Biochemist: The target is Replication factor A protein 3 from Mucoromycotina, possibly just one domain of it: MEKPTPRINSGLRQKYIDKTVRLTGKVVSFTGESALVESSDGGQIIIKTNRDTTWGTSYVELIGRVEKDFTFTEFSSINLGENIDLKLVDKVVEYGQKYPDLFE

The starting antibody Fv, numbered sequentially along each chain: VH: QVQLVQSGAEVKKPGSSVKVSCKASGGTLSKYAISWVRQAPGQGLEWMGGIIPIFDVTNYAQKFQGRVTITADESTSTAYMELSSLRSEDTAVYYCARTDLLSLYKAADVWGKGTTVTVSS VL: QSVLTQPPSVSAAPGQKVTISCSGSSSNIGVLYVSWYQQLPGTAPKLLIYDDDKRPSGIPDRFSGSKSGTSATLGITGLQTGDEADYYCGTMDDSTIPGIVFGGGTKLTVL

Structural biologist: All structures and binding effects here are computed predictions, with no experimental measurements behind them.

Biochemist: Is glutamate in place of light Asp94 worth making?

Structural biologist: Probably not; binding is predicted to fall sharply. In CDR-L3, Asp94 forms a salt bridge with target Arg13 and a backbone-to-backbone hydrogen bond with target Gln44. The mutant has no reliable pose. Glutamate keeps the charge, so its extra length may be the problem.

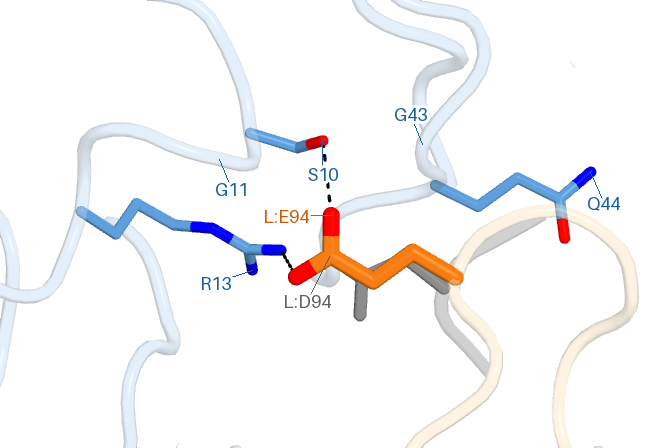
Glutamate (orange) in place of light Asp94 (gray), near target Arg13 and Gln44 (blue). In every panel, a dashed line is a polar contact in that particular model; the description keeps to bonds found in a majority of the models.

Biochemist: Would you label isoleucine in place of heavy Leu104 a gain, a loss or neutral?

Structural biologist: A predicted gain. This CDR-H3 leucine has no consistent contact, whereas isoleucine rests against Ile46 on a target strand, and heavy Tyr105 gains a hydrogen bond to that residue's backbone. Branching nearer the main chain may suit this hydrophobic spot. This mutant becomes the parent.

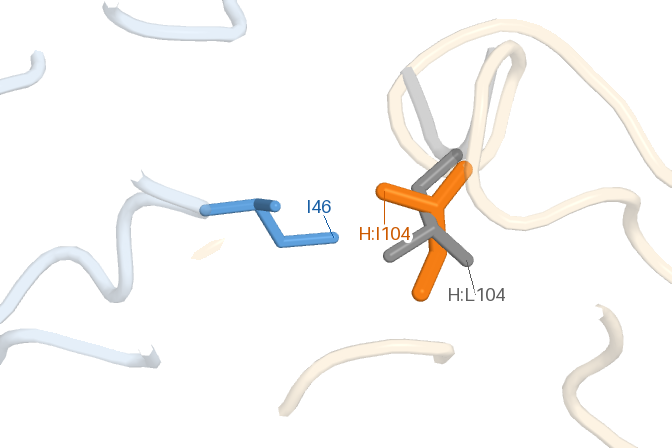
Isoleucine in place of heavy Leu104, beside target Ile46.

Biochemist: With phenylalanine in place of heavy Tyr105, is binding stronger or weaker than the parent's?

Structural biologist: Weaker, by prediction. Tyr105 lies against target Arg13, Gln44, Ile46 and Phe70, and hydrogen-bonds to the backbone of Gln44 and Ile46. Phenylalanine holds no lasting contact, and the antibody shifts position. Only the hydroxyl is missing, which suggests it anchors the ring.

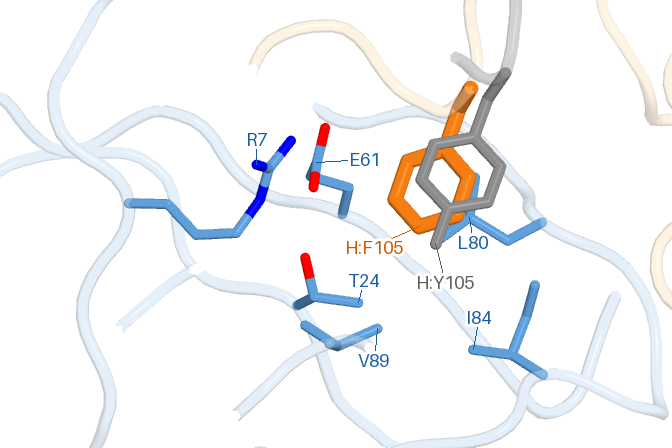
Phenylalanine in place of heavy Tyr105, with the parent laid onto the mutant's pose, near target Arg7, Thr24 and Glu61.

Biochemist: If I skip isoleucine in place of heavy Phe55, do I miss a better binder?

Structural biologist: No, predicted binding drops steeply. From CDR-H2, Phe55 covers target Ser29, Thr31, Ser34, Ala35, Leu36 and Ile46, with a backbone hydrogen bond to Ser29. The mutant cannot be placed with confidence. A flat ring probably spans this patch better than a branched chain.

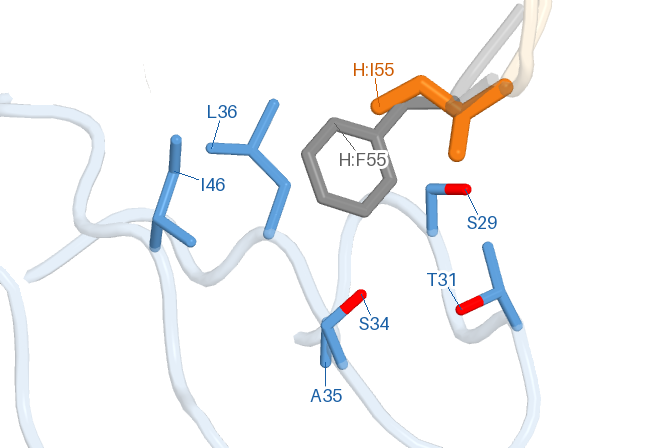
Isoleucine in place of heavy Phe55, overlaid on the parent's pose, near target Ser29, Leu36 and Ile46.

Biochemist: I'm considering tryptophan in place of heavy Tyr105. Worthwhile?

Structural biologist: Probably not; a large loss of binding is predicted. Tryptophan keeps none of tyrosine's contacts steadily. It can donate a hydrogen bond, but from a different position on a bulkier ring, which presumably fits poorly against the target's Gln44 to Ile46 backbone.

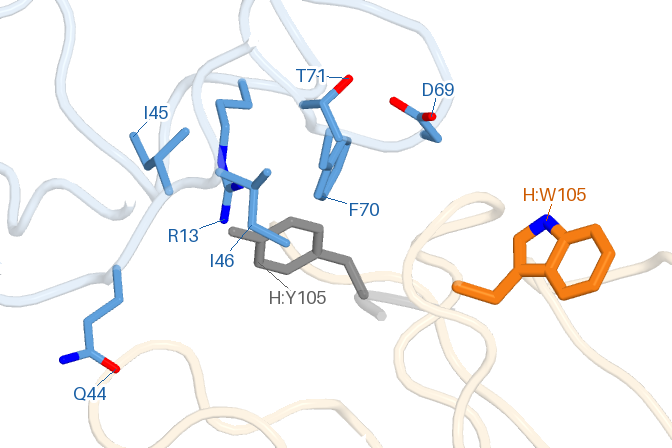
Tryptophan in place of heavy Tyr105, near target Arg13, Ile46 and Phe70.

Biochemist: Gain, loss or neutral for histidine in place of light Asp94?

Structural biologist: A large predicted loss. In this parent, Asp94 hydrogen-bonds to target Ser10 as well as engaging Arg13 and Gln44. With histidine, no dependable pose emerges. It is bulkier and lacks the negative charge, so it is unlikely to pair with the arginine.

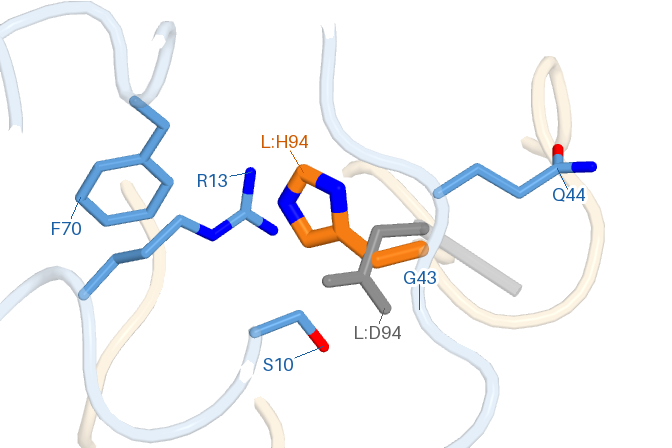
Histidine in place of light Asp94, overlaid on the parent's pose, near target Ser10 and Arg13.

Biochemist: Does leucine in place of heavy Tyr105 bind more or less strongly than the parent?

Structural biologist: Less strongly, in the model. Leucine touches target Lys68 and Asp69 instead of tyrosine's partners, and heavy Leu101 settles against target Ile46. Those contacts apparently cannot make up for the lost ring and hydrogen bonds.

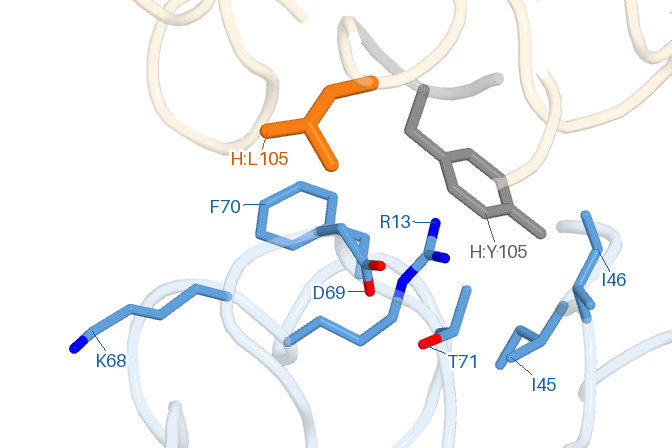
Leucine in place of heavy Tyr105, near target Lys68, Asp69 and Phe70.

Biochemist: I'm tempted to drop valine in place of light Tyr33. Would I lose an improvement?

Structural biologist: No, it is expected to bind far worse. In CDR-L1, Tyr33 leans on target Phe70 and hydrogen-bonds to the backbone of Lys68 in a target loop. The mutant's placement is uncertain, and valine is probably too short to replace a ring here.

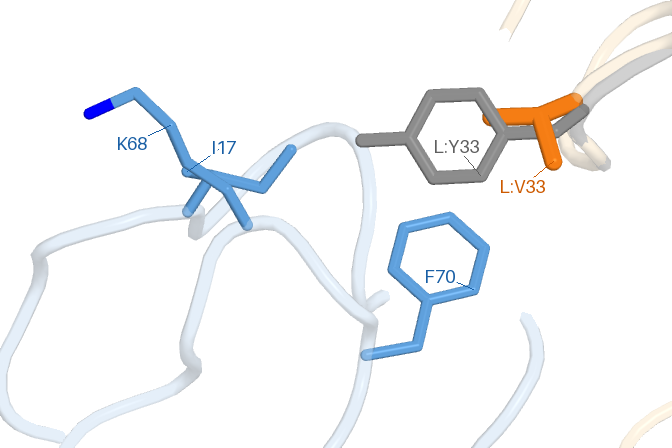
Valine in place of light Tyr33, overlaid on the parent's pose, near target Lys68 and Phe70.

Biochemist: Is tryptophan in place of light Tyr33 worth trying?

Structural biologist: Not for binding; little change is expected, and the parent stays. Tryptophan keeps the contact with target Phe70 but loses the hydrogen bond to Lys68. That bond therefore seems dispensable, at least when a large aromatic surface is present.

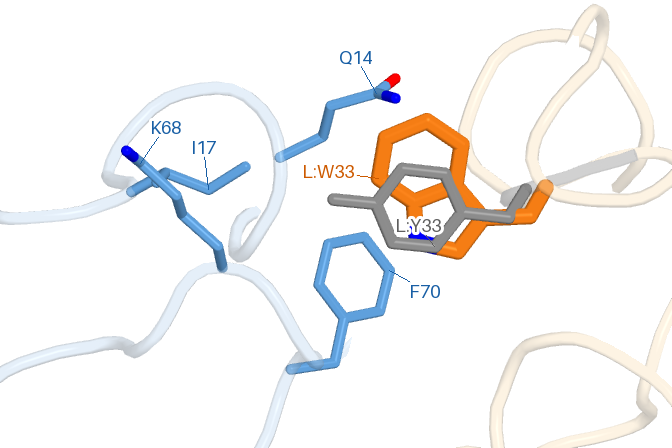
Tryptophan in place of light Tyr33, near target Lys68 and Phe70.

Biochemist: How would you classify tyrosine in place of light Ile97?

Structural biologist: As a major predicted loss. This CDR-L3 isoleucine nestles against target Leu36 and Gln44, with a backbone hydrogen bond to the latter. Tyrosine leaves no convincing pose, perhaps because the site needs isoleucine's particular shape.

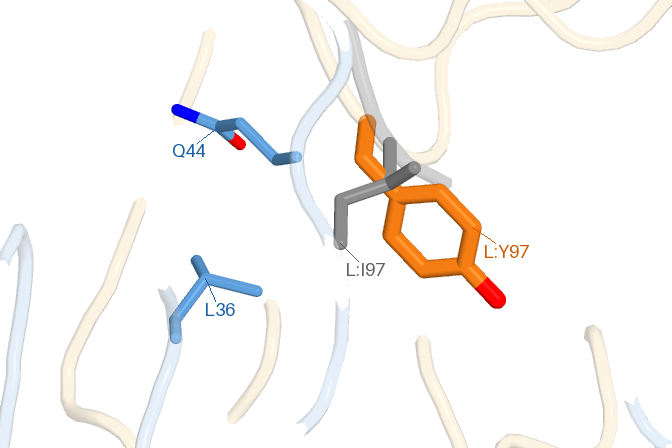
Tyrosine in place of light Ile97, near target Leu36 and Gln44.

Biochemist: Stronger or weaker than the parent with serine in place of heavy Phe55?

Structural biologist: Much weaker, as modelled, and without a trustworthy pose. Serine could in principle keep the backbone hydrogen bond to target Ser29, but it offers almost nothing to cover Leu36 and Ile46. Together with the isoleucine mutant, this points to the ring.

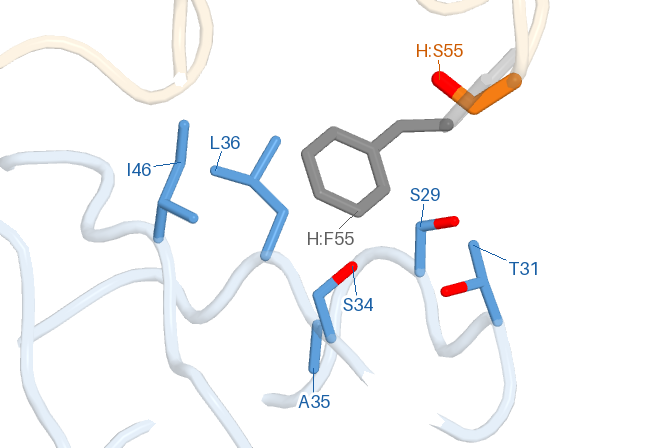
Serine in place of heavy Phe55, overlaid on the parent's pose, near target Ser29, Leu36 and Ile46.

Biochemist: Would leaving out histidine in place of heavy Leu101 cost me a better binder?

Structural biologist: No, computed binding declines severely. This CDR-H3 leucine only grazes target Ile46, yet the mutant finds no secure pose. The contacts don't explain so large an effect, though a polar ring might unsettle the loop.

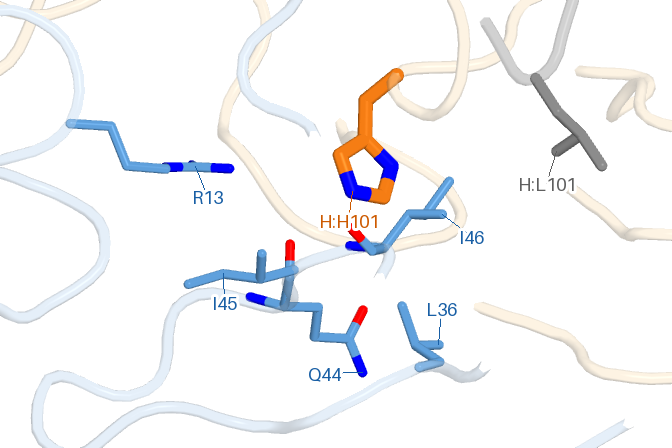
Histidine in place of heavy Leu101, overlaid on the parent's pose, near target Leu36 and Ile46.

Biochemist: Any value in tyrosine in place of light Leu32?

Structural biologist: Probably none; binding is predicted to fall a long way. Leu32, in CDR-L1, just brushes target Gln14 and Phe70, and the mutant has no credible pose. Crowding is possible, but such faint contacts leave the cause open.

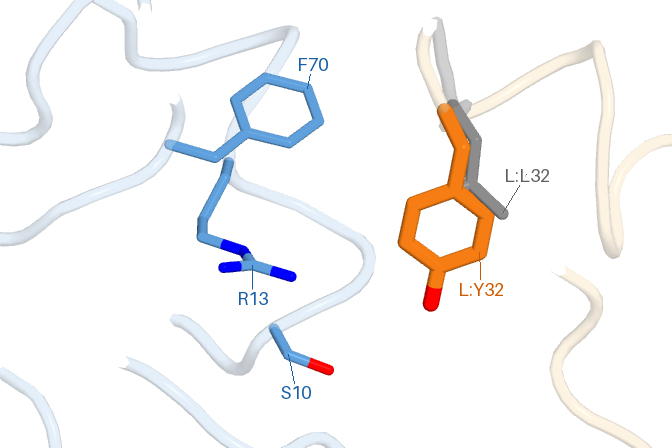
Tyrosine in place of light Leu32, overlaid on the parent's pose, near target Arg13 and Phe70.

Biochemist: Is aspartate in place of light Ser95 a gain, a loss or neutral?

Structural biologist: A large computed loss. This CDR-L3 serine skims target Gly42, Gly43 and Gln44, and the mutant's position is unresolved. Those light contacts don't establish why, but another carboxylate beside light Asp94 and near target Asp41 could be repelled.

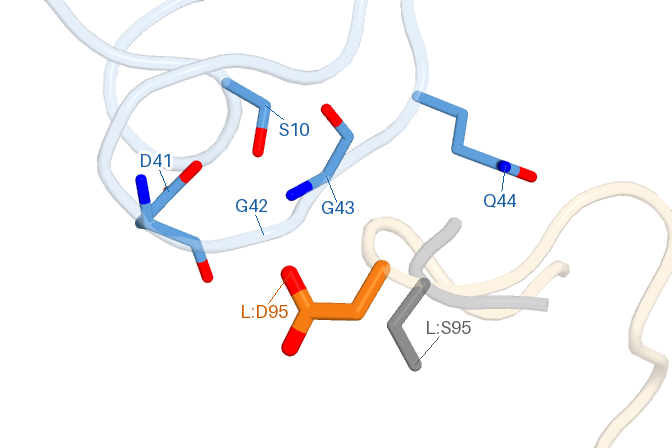
Aspartate in place of light Ser95, overlaid on the parent's pose, near target Asp41, Gly42 and Gly43.

Biochemist: How does valine in place of light Ile97 compare with the parent?

Structural biologist: It is predicted to be far weaker. Valine is just one carbon smaller, yet the pose that holds isoleucine against target Leu36 and Gln44 is no longer assured. With larger tyrosine also disfavored, a close fit seems necessary.

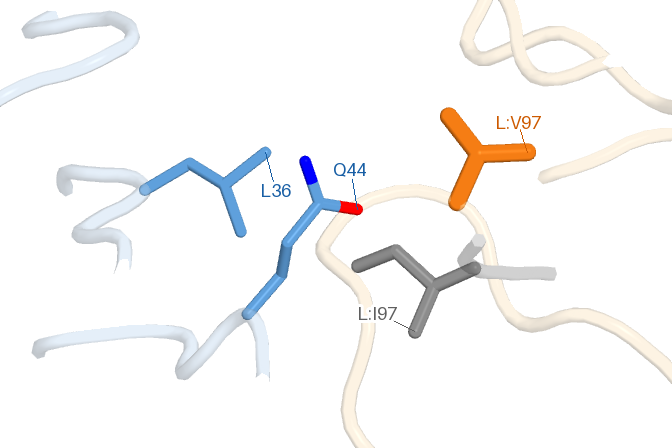
Valine in place of light Ile97, overlaid on the parent's pose, near target Leu36 and Gln44.

Biochemist: Suppose I discard asparagine in place of light Asp94. Am I missing a gain?

Structural biologist: No, expected binding is much poorer, with no well-defined pose. Asparagine is about aspartate's size but cannot form the salt bridge with target Arg13. Since glutamate also fares badly, both charge and length appear to matter.

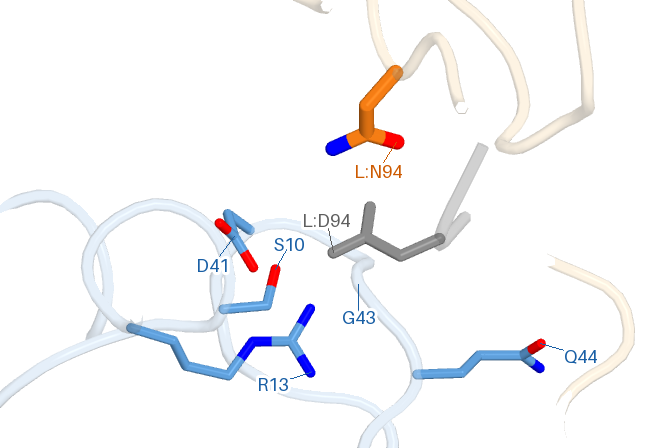
Asparagine in place of light Asp94, overlaid on the parent's pose, near target Ser10 and Arg13.

Biochemist: Should I make asparagine in place of light Tyr33?

Structural biologist: Probably not; a steep fall in binding is predicted. Asparagine still touches target Phe70 and loses the hydrogen bond to Lys68, just as tryptophan does. The contacts alone don't separate them, so I infer that the broad aromatic face counts.

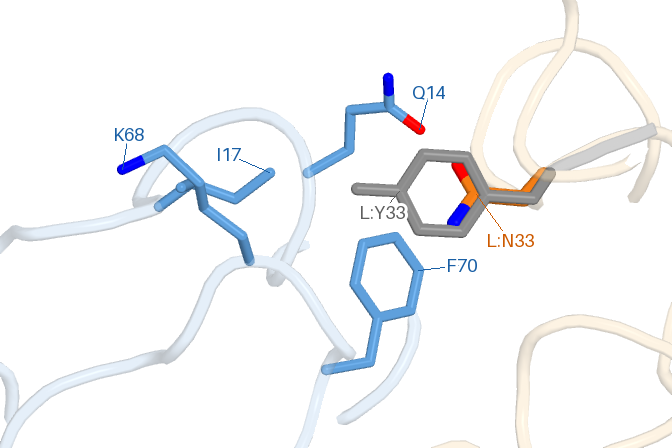
Asparagine in place of light Tyr33, near target Lys68 and Phe70.

Biochemist: What label goes on tyrosine in place of heavy Leu102?

Structural biologist: A predicted gain. In CDR-H3, leucine hardly reaches target Lys48 and Asp69. Tyrosine lies against target Ile46 and Lys48, and heavy Leu101 now also presses on Ile46. The ring plausibly extends the hydrophobic cover along this strand and against the lysine's carbon chain. This substitution is kept.

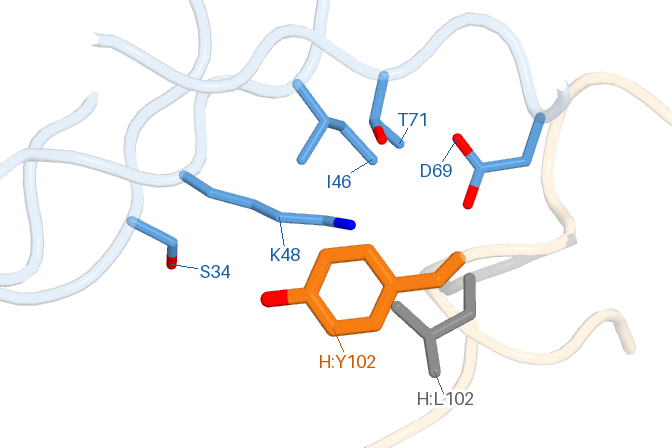
Tyrosine in place of heavy Leu102, near target Ile46 and Lys48.

Biochemist: Which design comes out best overall?

Structural biologist: The one with isoleucine in place of heavy Leu104 and tyrosine in place of heavy Leu102. It is predicted to bind far better than the starting antibody, though its modelled interface is only moderately confident.

Its sequence is: VH: QVQLVQSGAEVKKPGSSVKVSCKASGGTLSKYAISWVRQAPGQGLEWMGGIIPIFDVTNYAQKFQGRVTITADESTSTAYMELSSLRSEDTAVYYCARTDLYSIYKAADVWGKGTTVTVSS VL: QSVLTQPPSVSAAPGQKVTISCSGSSSNIGVLYVSWYQQLPGTAPKLLIYDDDKRPSGIPDRFSGSKSGTSATLGITGLQTGDEADYYCGTMDDSTIPGIVFGGGTKLTVL

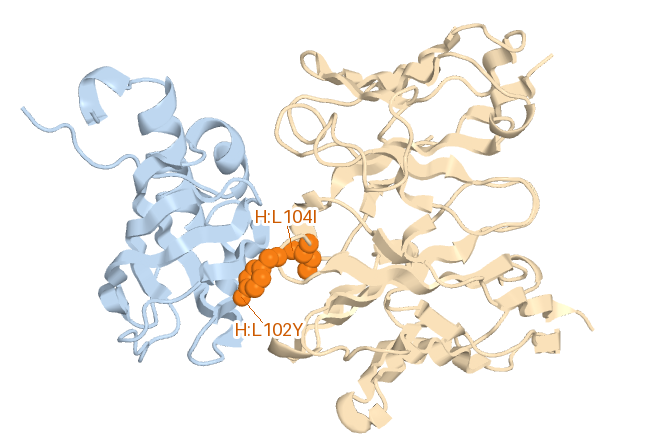
The final complex, with the target pale blue, the antibody pale orange and the substituted side chains as orange spheres.

Biochemist: So what does this target want from a binder?

Structural biologist: The predictions favor hydrophobic cover around target Ile46, supplied by heavy Phe55, Leu101, Tyr102 and Ile104. They favor tyrosine at heavy 105, hydrogen-bonding to the backbone of that strand. On the light chain, they favor aspartate at 94 for target Arg13, isoleucine at 97 for target Leu36 and Gln44, and tyrosine or tryptophan at 33 for target Phe70.

They argue against removing the rings at heavy 55 and light 33, or making even conservative substitutions at heavy 105, light 94 and light 97. Both gains come from loosely engaged CDR-H3 positions that newly reach target Ile46. But a faint contact does not make a position free to change: histidine at heavy 101, tyrosine at light 32 and aspartate at light 95 are all strongly disfavored.